The target is a lipocalin-like domain-containing protein from Bacteroidota: MSNSLVGQWRADVNDNSTMNLYGDIIMEFQPNGNLIYTVFEEGNKSIIYLNYEIVDNYLITDQPSEPKKEITAFRLVDSTLELNYDGNKSVFIRIK

The starting binder is a nanobody, numbered sequentially along its chain: DVQLVESGGGLVHPGGSLRLSCAASGRTSSIYATGWFRQAPGKDREFVAAIELSSGRTYYADSVQGRFTISRDNDKNSVYLQMNSLKPEDTAVYYCAAQKKKLFPGEEQFYAYWGRGTQVTVSS

Co-folded model of the target and the binder:
Amino acid sequence: MSNSLVGQWRADVNDNSTMNLYGDIIMEFQPNGNLIYTVFEEGNKSIIYLNYEIVDNYLITDQPSEPKKEITAFRLVDSTLELNYDGNKSVFIRIK
Amino acid sequence: DVQLVESGGGLVHPGGSLRLSCAASGRTSSIYATGWFRQAPGKDREFVAAIELSSGRTYYADSVQGRFTISRDNDKNSVYLQMNSLKPEDTAVYYCAAQKKKLFPGEEQFYAYWGRGTQVTVSS
């Protein structure tokens, strides 16, 4: 599936809300529905593999617990991806 | 700079109930979510449940869904785990832990603060 989110997006390190909520992460959306999170924390790198779907302006991701799906609103403007989770706006910049 | 103290563990017969408490002190405003993990002898530590303190959104491992309920009382800086219909396989040391960010509730590497644990034993 080809969609506007396909590619790599890094949390905007200059956006305090994003850093406080998510920290330094990269999200890679693949055309096949795979989502790869890379989390950078205290010199460490962790990689988490998920699946995603897009319905209208909602990003739907799986998780290994109940509930099995998590829904986040999103908005794309050029090379910027904005996420809105429970009213918390976060900013990601396309890097590929 | 955050301390987590568990209480409420004990011995109970199969089918019984227990309520665990996790009291947080120190810089508690830095906590985004609080969760419970458990470790049985000879097994890896596993996720049980978590709650986002602001939203109240909850997460449960498949093995406890429907039997355990996590809740919070933000005024008391406390999180509770109500454990019903207990089974022998629920026997473990239960740890309270806290995340500073919205990450993955089931991934223990993303929890910054940990309590010392409380023993729960389910036996005839």

The target site includes helical residues M19 to Y22, a strand surface bearing Y37, V39, I48 and L50, the Q63 to K68 loop, and a patch formed by E70, Y85 and D86. The nanobody meets it with its three CDRs and some framework. All structures and outcomes here are computed, not measured. Each candidate is compared with the template, the best design so far. Mutations always refer to the binder.

The model says Y59->F + K102->Q greatly weakens the interface. In the template, CDR2's Y59 hydrogen-bonds to target E70 and Y85, while CDR3's K102 lies against target L21, Y22 and Y85 and forms a salt bridge with E70. The candidate gives up both hydroxyl and charge, and cannot be placed reliably.

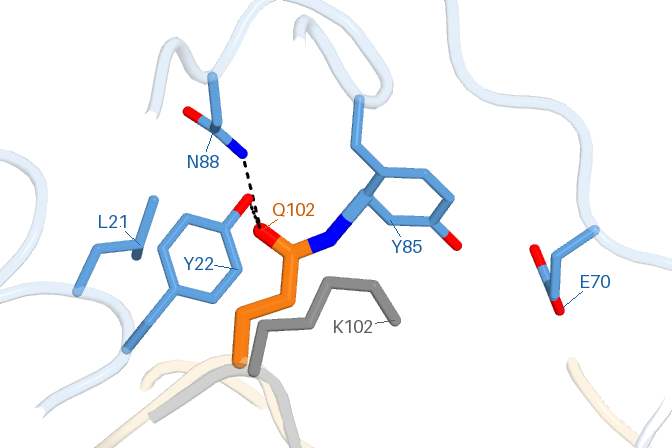
K102->Q with target L21, Y22, E70, Y85 and N88; close-ups show old side chains in gray, new ones in orange and target residues in blue. Here and below, any dashes link polar atoms that lie close in one sampled model; the text goes by what most predictions agree on, which may be fewer bonds.

For E52->D + R57->Y, predicted binding is much weaker than the template's. Both original CDR2 residues hydrogen-bond to target Y85, and R57 also pairs with target D86. The shorter aspartate holds no contact and the tyrosine meets target K68 instead, which probably leaves the acidic patch poorly served.

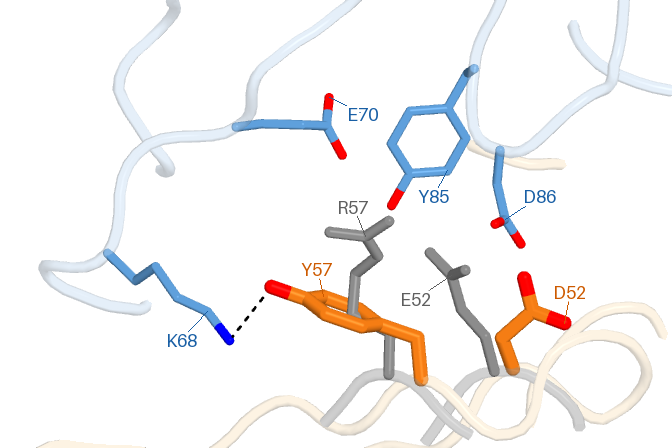
R57->Y + E52->D with target K68, E70, Y85 and D86.

The outlook for Y32->L + K101->N is strongly negative, with no dependable pose. CDR1's Y32 normally rests on target L21, and CDR3's K101 hydrogen-bonds to the target's M19 backbone. The smaller replacements may lack the reach to hold this helical region.

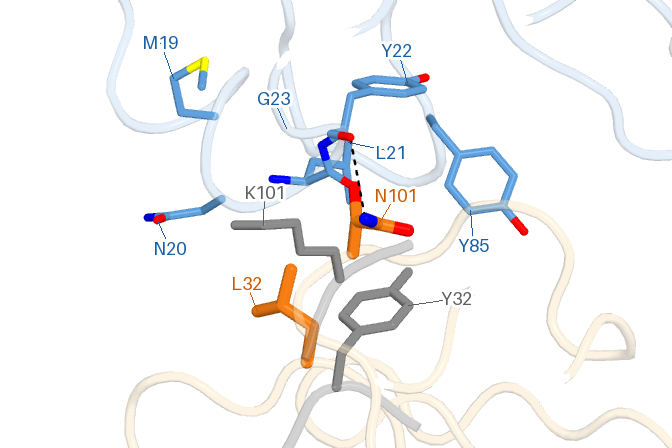
K101->N + Y32->L with target M19 to G23 and Y85.

With T58->S + G106->S, the binder is predicted to outperform the template, and both mutations are carried forward. CDR2 position 58 only grazes target E66 and P67, before and after, while CDR3 position 106 gains a faint touch on target P64. These contacts hardly explain the gain, though replacing glycine might steady the loop.

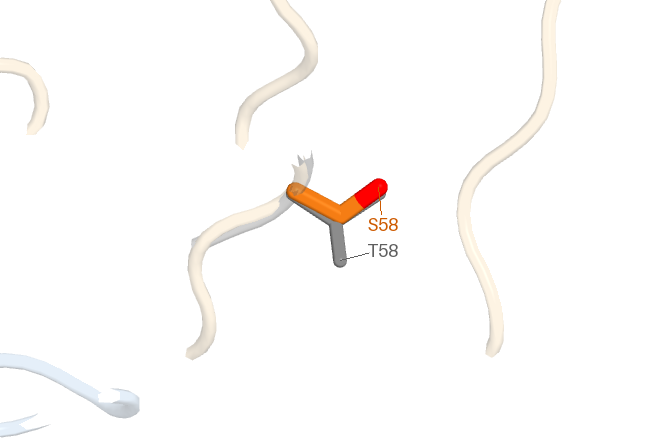
T58->S, with no target residue near enough to draw.

Introducing Y32->F + Y59->I lowers the expected affinity. F32 still rests on target L21, but I59 trades the tyrosine's contacts with target Q63, E70 and Y85 for one with E66. The framework loosens too, losing the backbone hydrogen bond from Y60 to target E66 and the salt bridge from D62 to target K68.

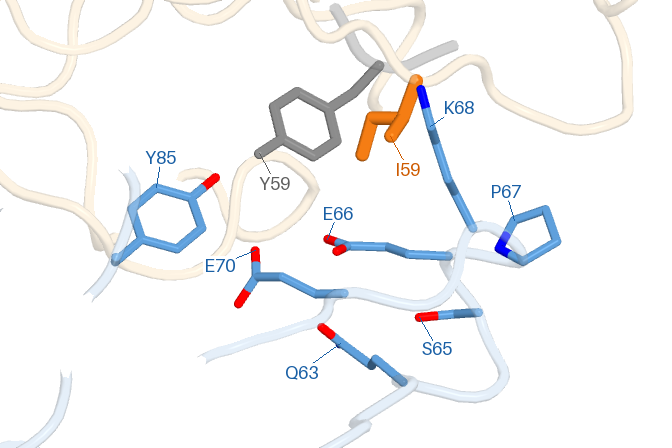
Y59->I with target Q63, S65 to K68, E70 and Y85.

In the model, K101->V + K102->F badly weakens the interface, and no trustworthy pose emerges. Hydrophobic side chains cannot reproduce the lysines' polar links to the target's M19 backbone and E70 carboxylate, a likely cost on this acidic surface.

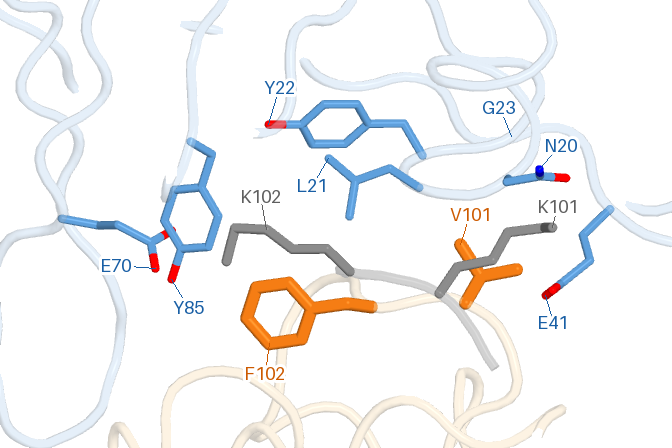
K101->V + K102->F laid onto the template's pose, with target N20 to G23, E41, E70 and Y85.

Binding of Y59->G + S106->A is computed to be far weaker. A106 now contacts target S65 and E66, but glycine abandons the tyrosine's hydrogen bonds and only brushes E66. The framework links through Y60 and D62 disappear again, suggesting that the ring helps seat the binder against this target loop.

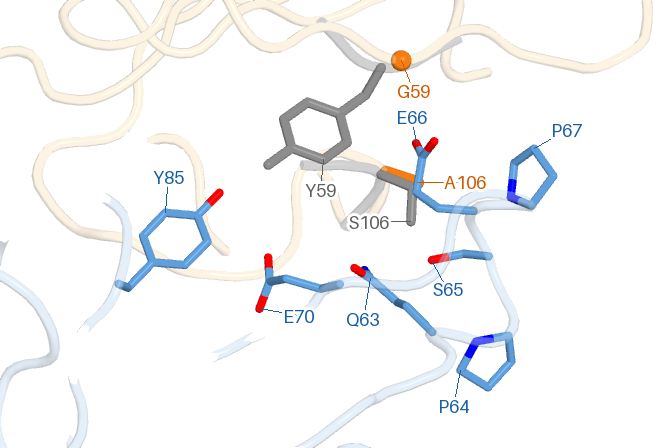
Y59->G + S106->A with target Q63 to P67, E70 and Y85.

The outlook for F104->I + E107->D in CDR3 is roughly neutral, so the template stays. I104 keeps target I48 and reaches P64 but gives up Y37 and L50, while D107 lets go of I48. New contacts, binder F47 with target S65 and binder Q109 with target S46, may compensate.

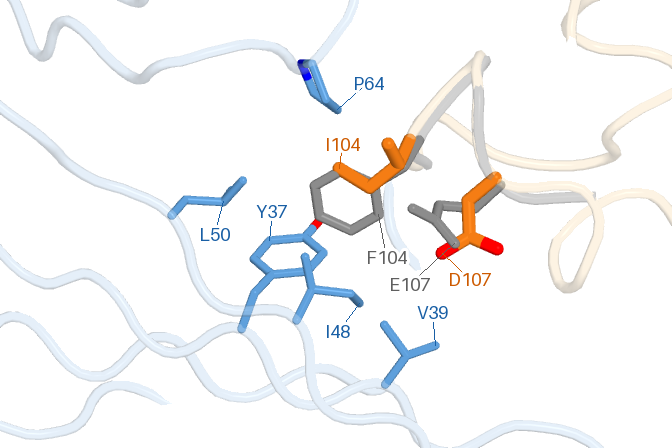
F104->I + E107->D with target Y37, V39, I48, L50 and P64.

Y32->F + F104->Y is predicted to underperform the template. F32 again retains target L21, while Y104 keeps target Y37 and L50 but exchanges I48 for Q63. A hydroxyl may suit this hydrophobic patch poorly, although the one removed at position 32 could matter too.

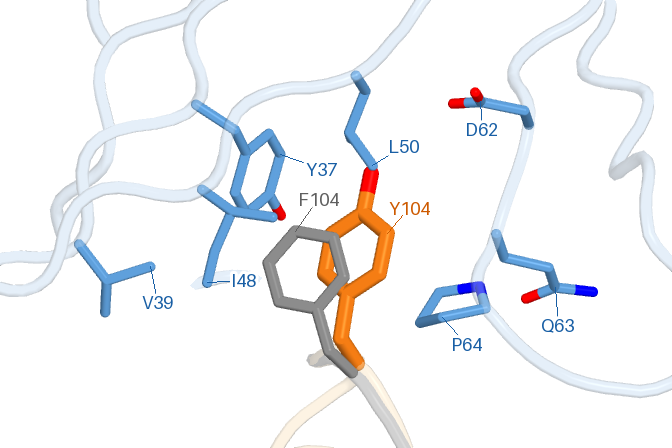
F104->Y with target Y37, V39, I48, L50 and D62 to P64.

Expected affinity falls with S55->W + F104->P. In CDR2, a passing touch on target D86 grows into tryptophan packing against Y85, D86 and N88. Proline, however, keeps only target Y37, and losing I48 and L50 plausibly outweighs that gain.

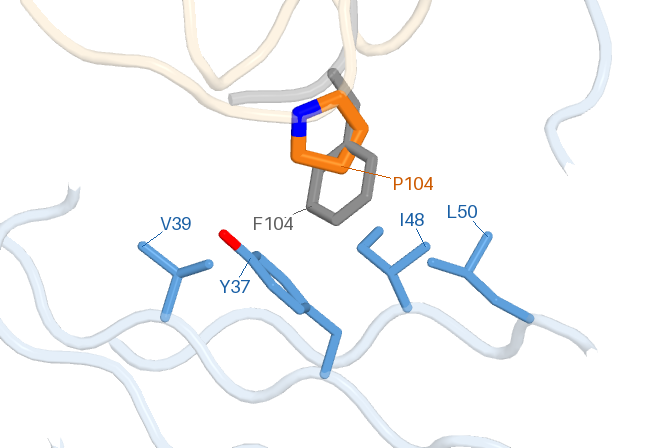
F104->P with target Y37, V39, I48 and L50.

The model has Y32->W + E107->W weakening the interface severely. The original residues lie against target L21 and I48, respectively, and either indole could be too bulky there. Without a credible pose, the cause remains open.

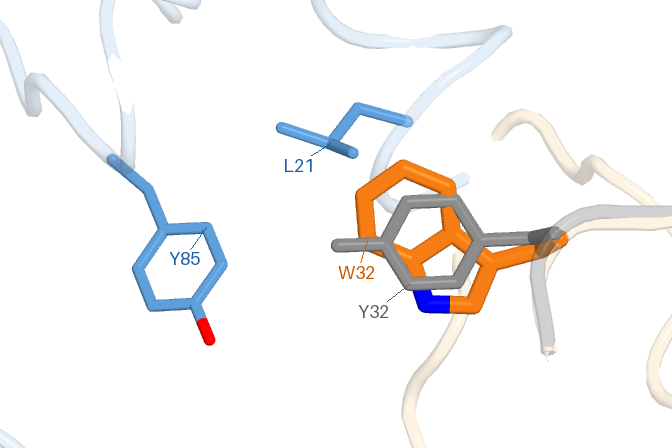
Y32->W laid onto the template's pose, with target L21 and Y85.

For Y59->L + S106->Q, modelled binding is weaker than the template's. Q106 gains a hydrogen bond to target Q63, but L59 shifts to target E66, leaving Q63, E70 and Y85. Binder R57 stops packing against target Y85, and the Y60 and D62 links break, much as with isoleucine.

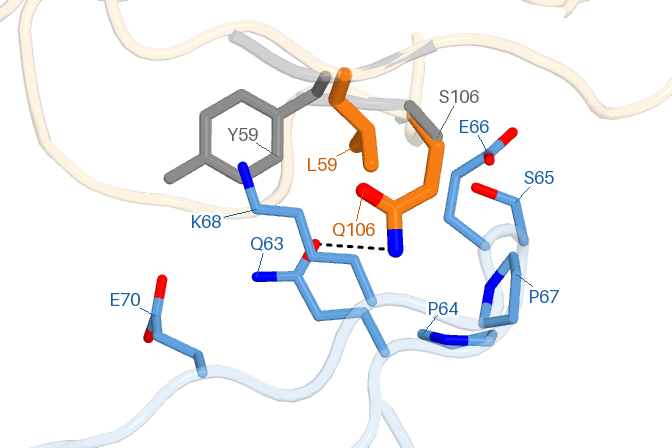
Y59->L + S106->Q with target Q63 to K68 and E70.

The outlook for E52->V + S106->V is very poor, and the complex cannot be modelled with confidence. Valine cannot make E52's hydrogen bond to target Y85, and it adds a branched side chain where S106 skims target P64. Either could contribute.

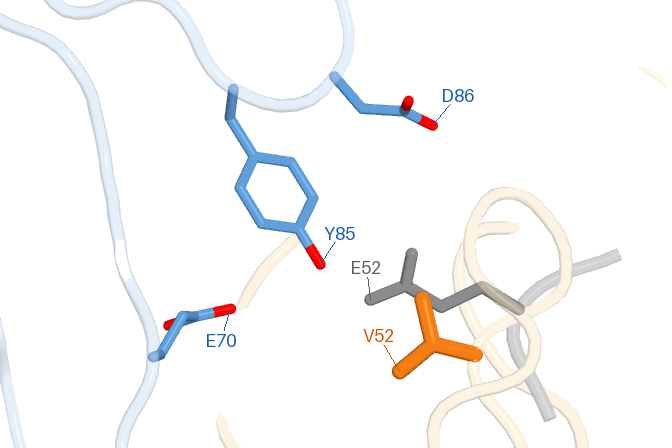
E52->V with target E70, Y85 and D86.

E52->K + Q99->L is predicted to fall far short of the template. The charge reversal looks attractive, since E52 sits near acidic target E70 and D86, and K52 does pair with E70 while still hydrogen-bonding to Y85. But binder R57 also turns to E70, K102 loses its salt bridge there, and Y32 leaves target L21. Perhaps E52 organizes the binder's nearby positive charges. CDR3 position 99 has no stable target contact in either form.

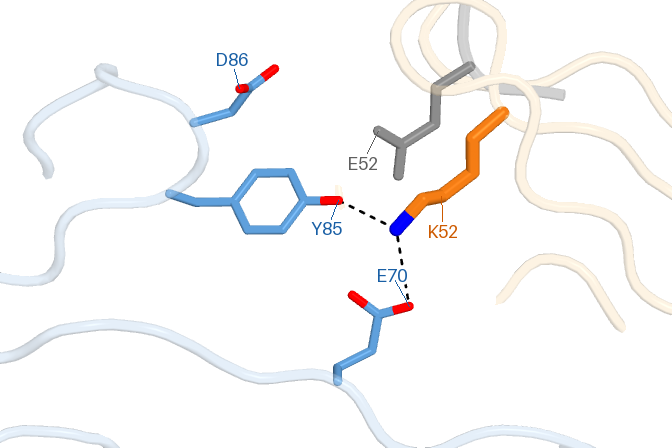
E52->K with target E70, Y85 and D86.

Introducing F104->Y + S106->L sharply reduces the expected affinity. Y104 leaves target Y37 and I48 and hydrogen-bonds to T61, while L106 spreads across target Q63, E66 and K68. Binder Y59 loses Q63, and Y60 and Q65 lose E66, so the new contacts seem to displace better ones.

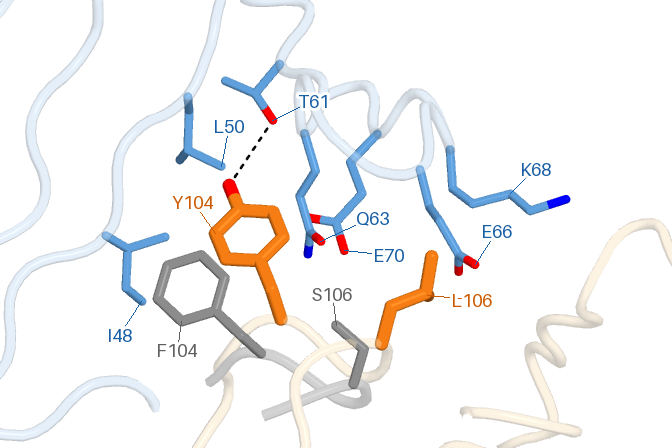
F104->Y + S106->L with target I48, L50, T61, Q63, E66, K68 and E70.

The model says Y59->Q + F110->Y greatly weakens the interface. Glutamine, though polar, recovers neither of Y59's hydrogen bonds, and the Y60 backbone link goes again. In CDR3, F110 covers target V39, S46 and I48, whereas Y110 keeps only I48.

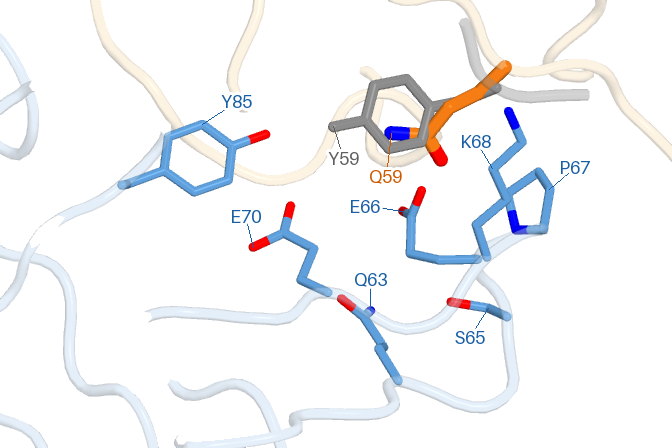
Y59->Q with target Q63, S65 to K68, E70 and Y85.

For L103->Y + E107->M, predicted binding is stronger, and this candidate becomes the template. In CDR3, Y103 preserves the leucine's contact with target V39 and extends to E41, adding packing and a hydrogen bond. M107 stays against target I48, replacing a charged side chain with one that probably suits it better. Either or both may supply the gain, which comes despite Y59 losing its hydrogen bond to target E70.

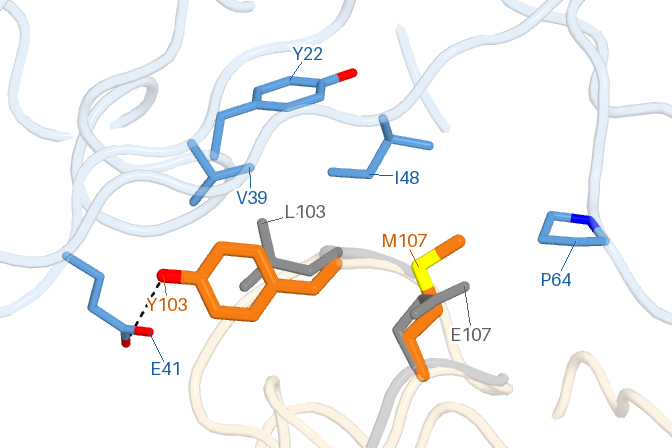
L103->Y + E107->M with target Y22, V39, E41, I48 and P64.

The best design overall carries T58->S + L103->Y + G106->S + E107->M and is predicted to bind far better than the start: DVQLVESGGGLVHPGGSLRLSCAASGRTSSIYATGWFRQAPGKDREFVAAIELSSGRSYYADSVQGRFTISRDNDKNSVYLQMNSLKPEDTAVYYCAAQKKKYFPSMEQFYAYWGRGTQVTVSS

Its interface is modelled with confidence. Binder S106 now hydrogen-bonds to the target's P64 backbone, and binder K100 forms a salt bridge with target E42.

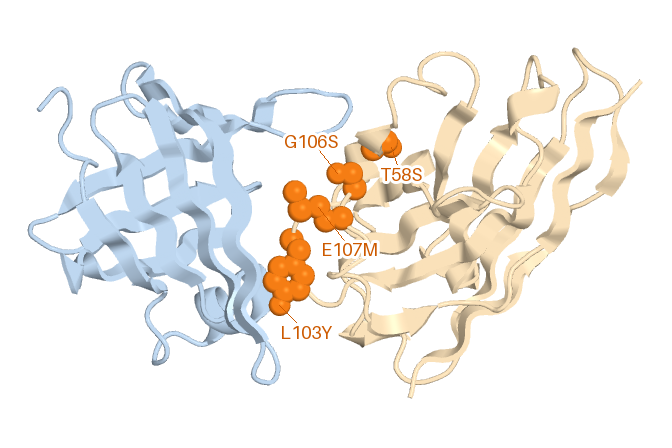
The final complex, target in pale blue and binder in pale orange, with changed side chains as orange spheres.

Because mutations come in pairs, preferences at single positions are inferences. Over the target's strand surface, the predictions favor hydrophobic cover from binder F104, M107 and F110, with Y103 at the edge where its hydroxyl can reach target E41. Isoleucine at 104 is tolerated alongside D107, but candidates with tyrosine or proline at 104, or tyrosine at 110, fare worse.

Around the target's helical residues and acidic patch, the predictions favor keeping binder Y32 against L21, the long, positive K101 and K102, and the E52 and R57 pair that grips Y85. Binder Y59 also appears important, since every candidate replacing it loses ground, often along with the framework's hold on the Q63 to K68 loop. Beside that loop, a small polar serine is favored at binder position 106. Avoid reversing E52's charge simply because its neighbors on the target are acidic, and avoid adding bulk that wins new contacts at the expense of these established ones.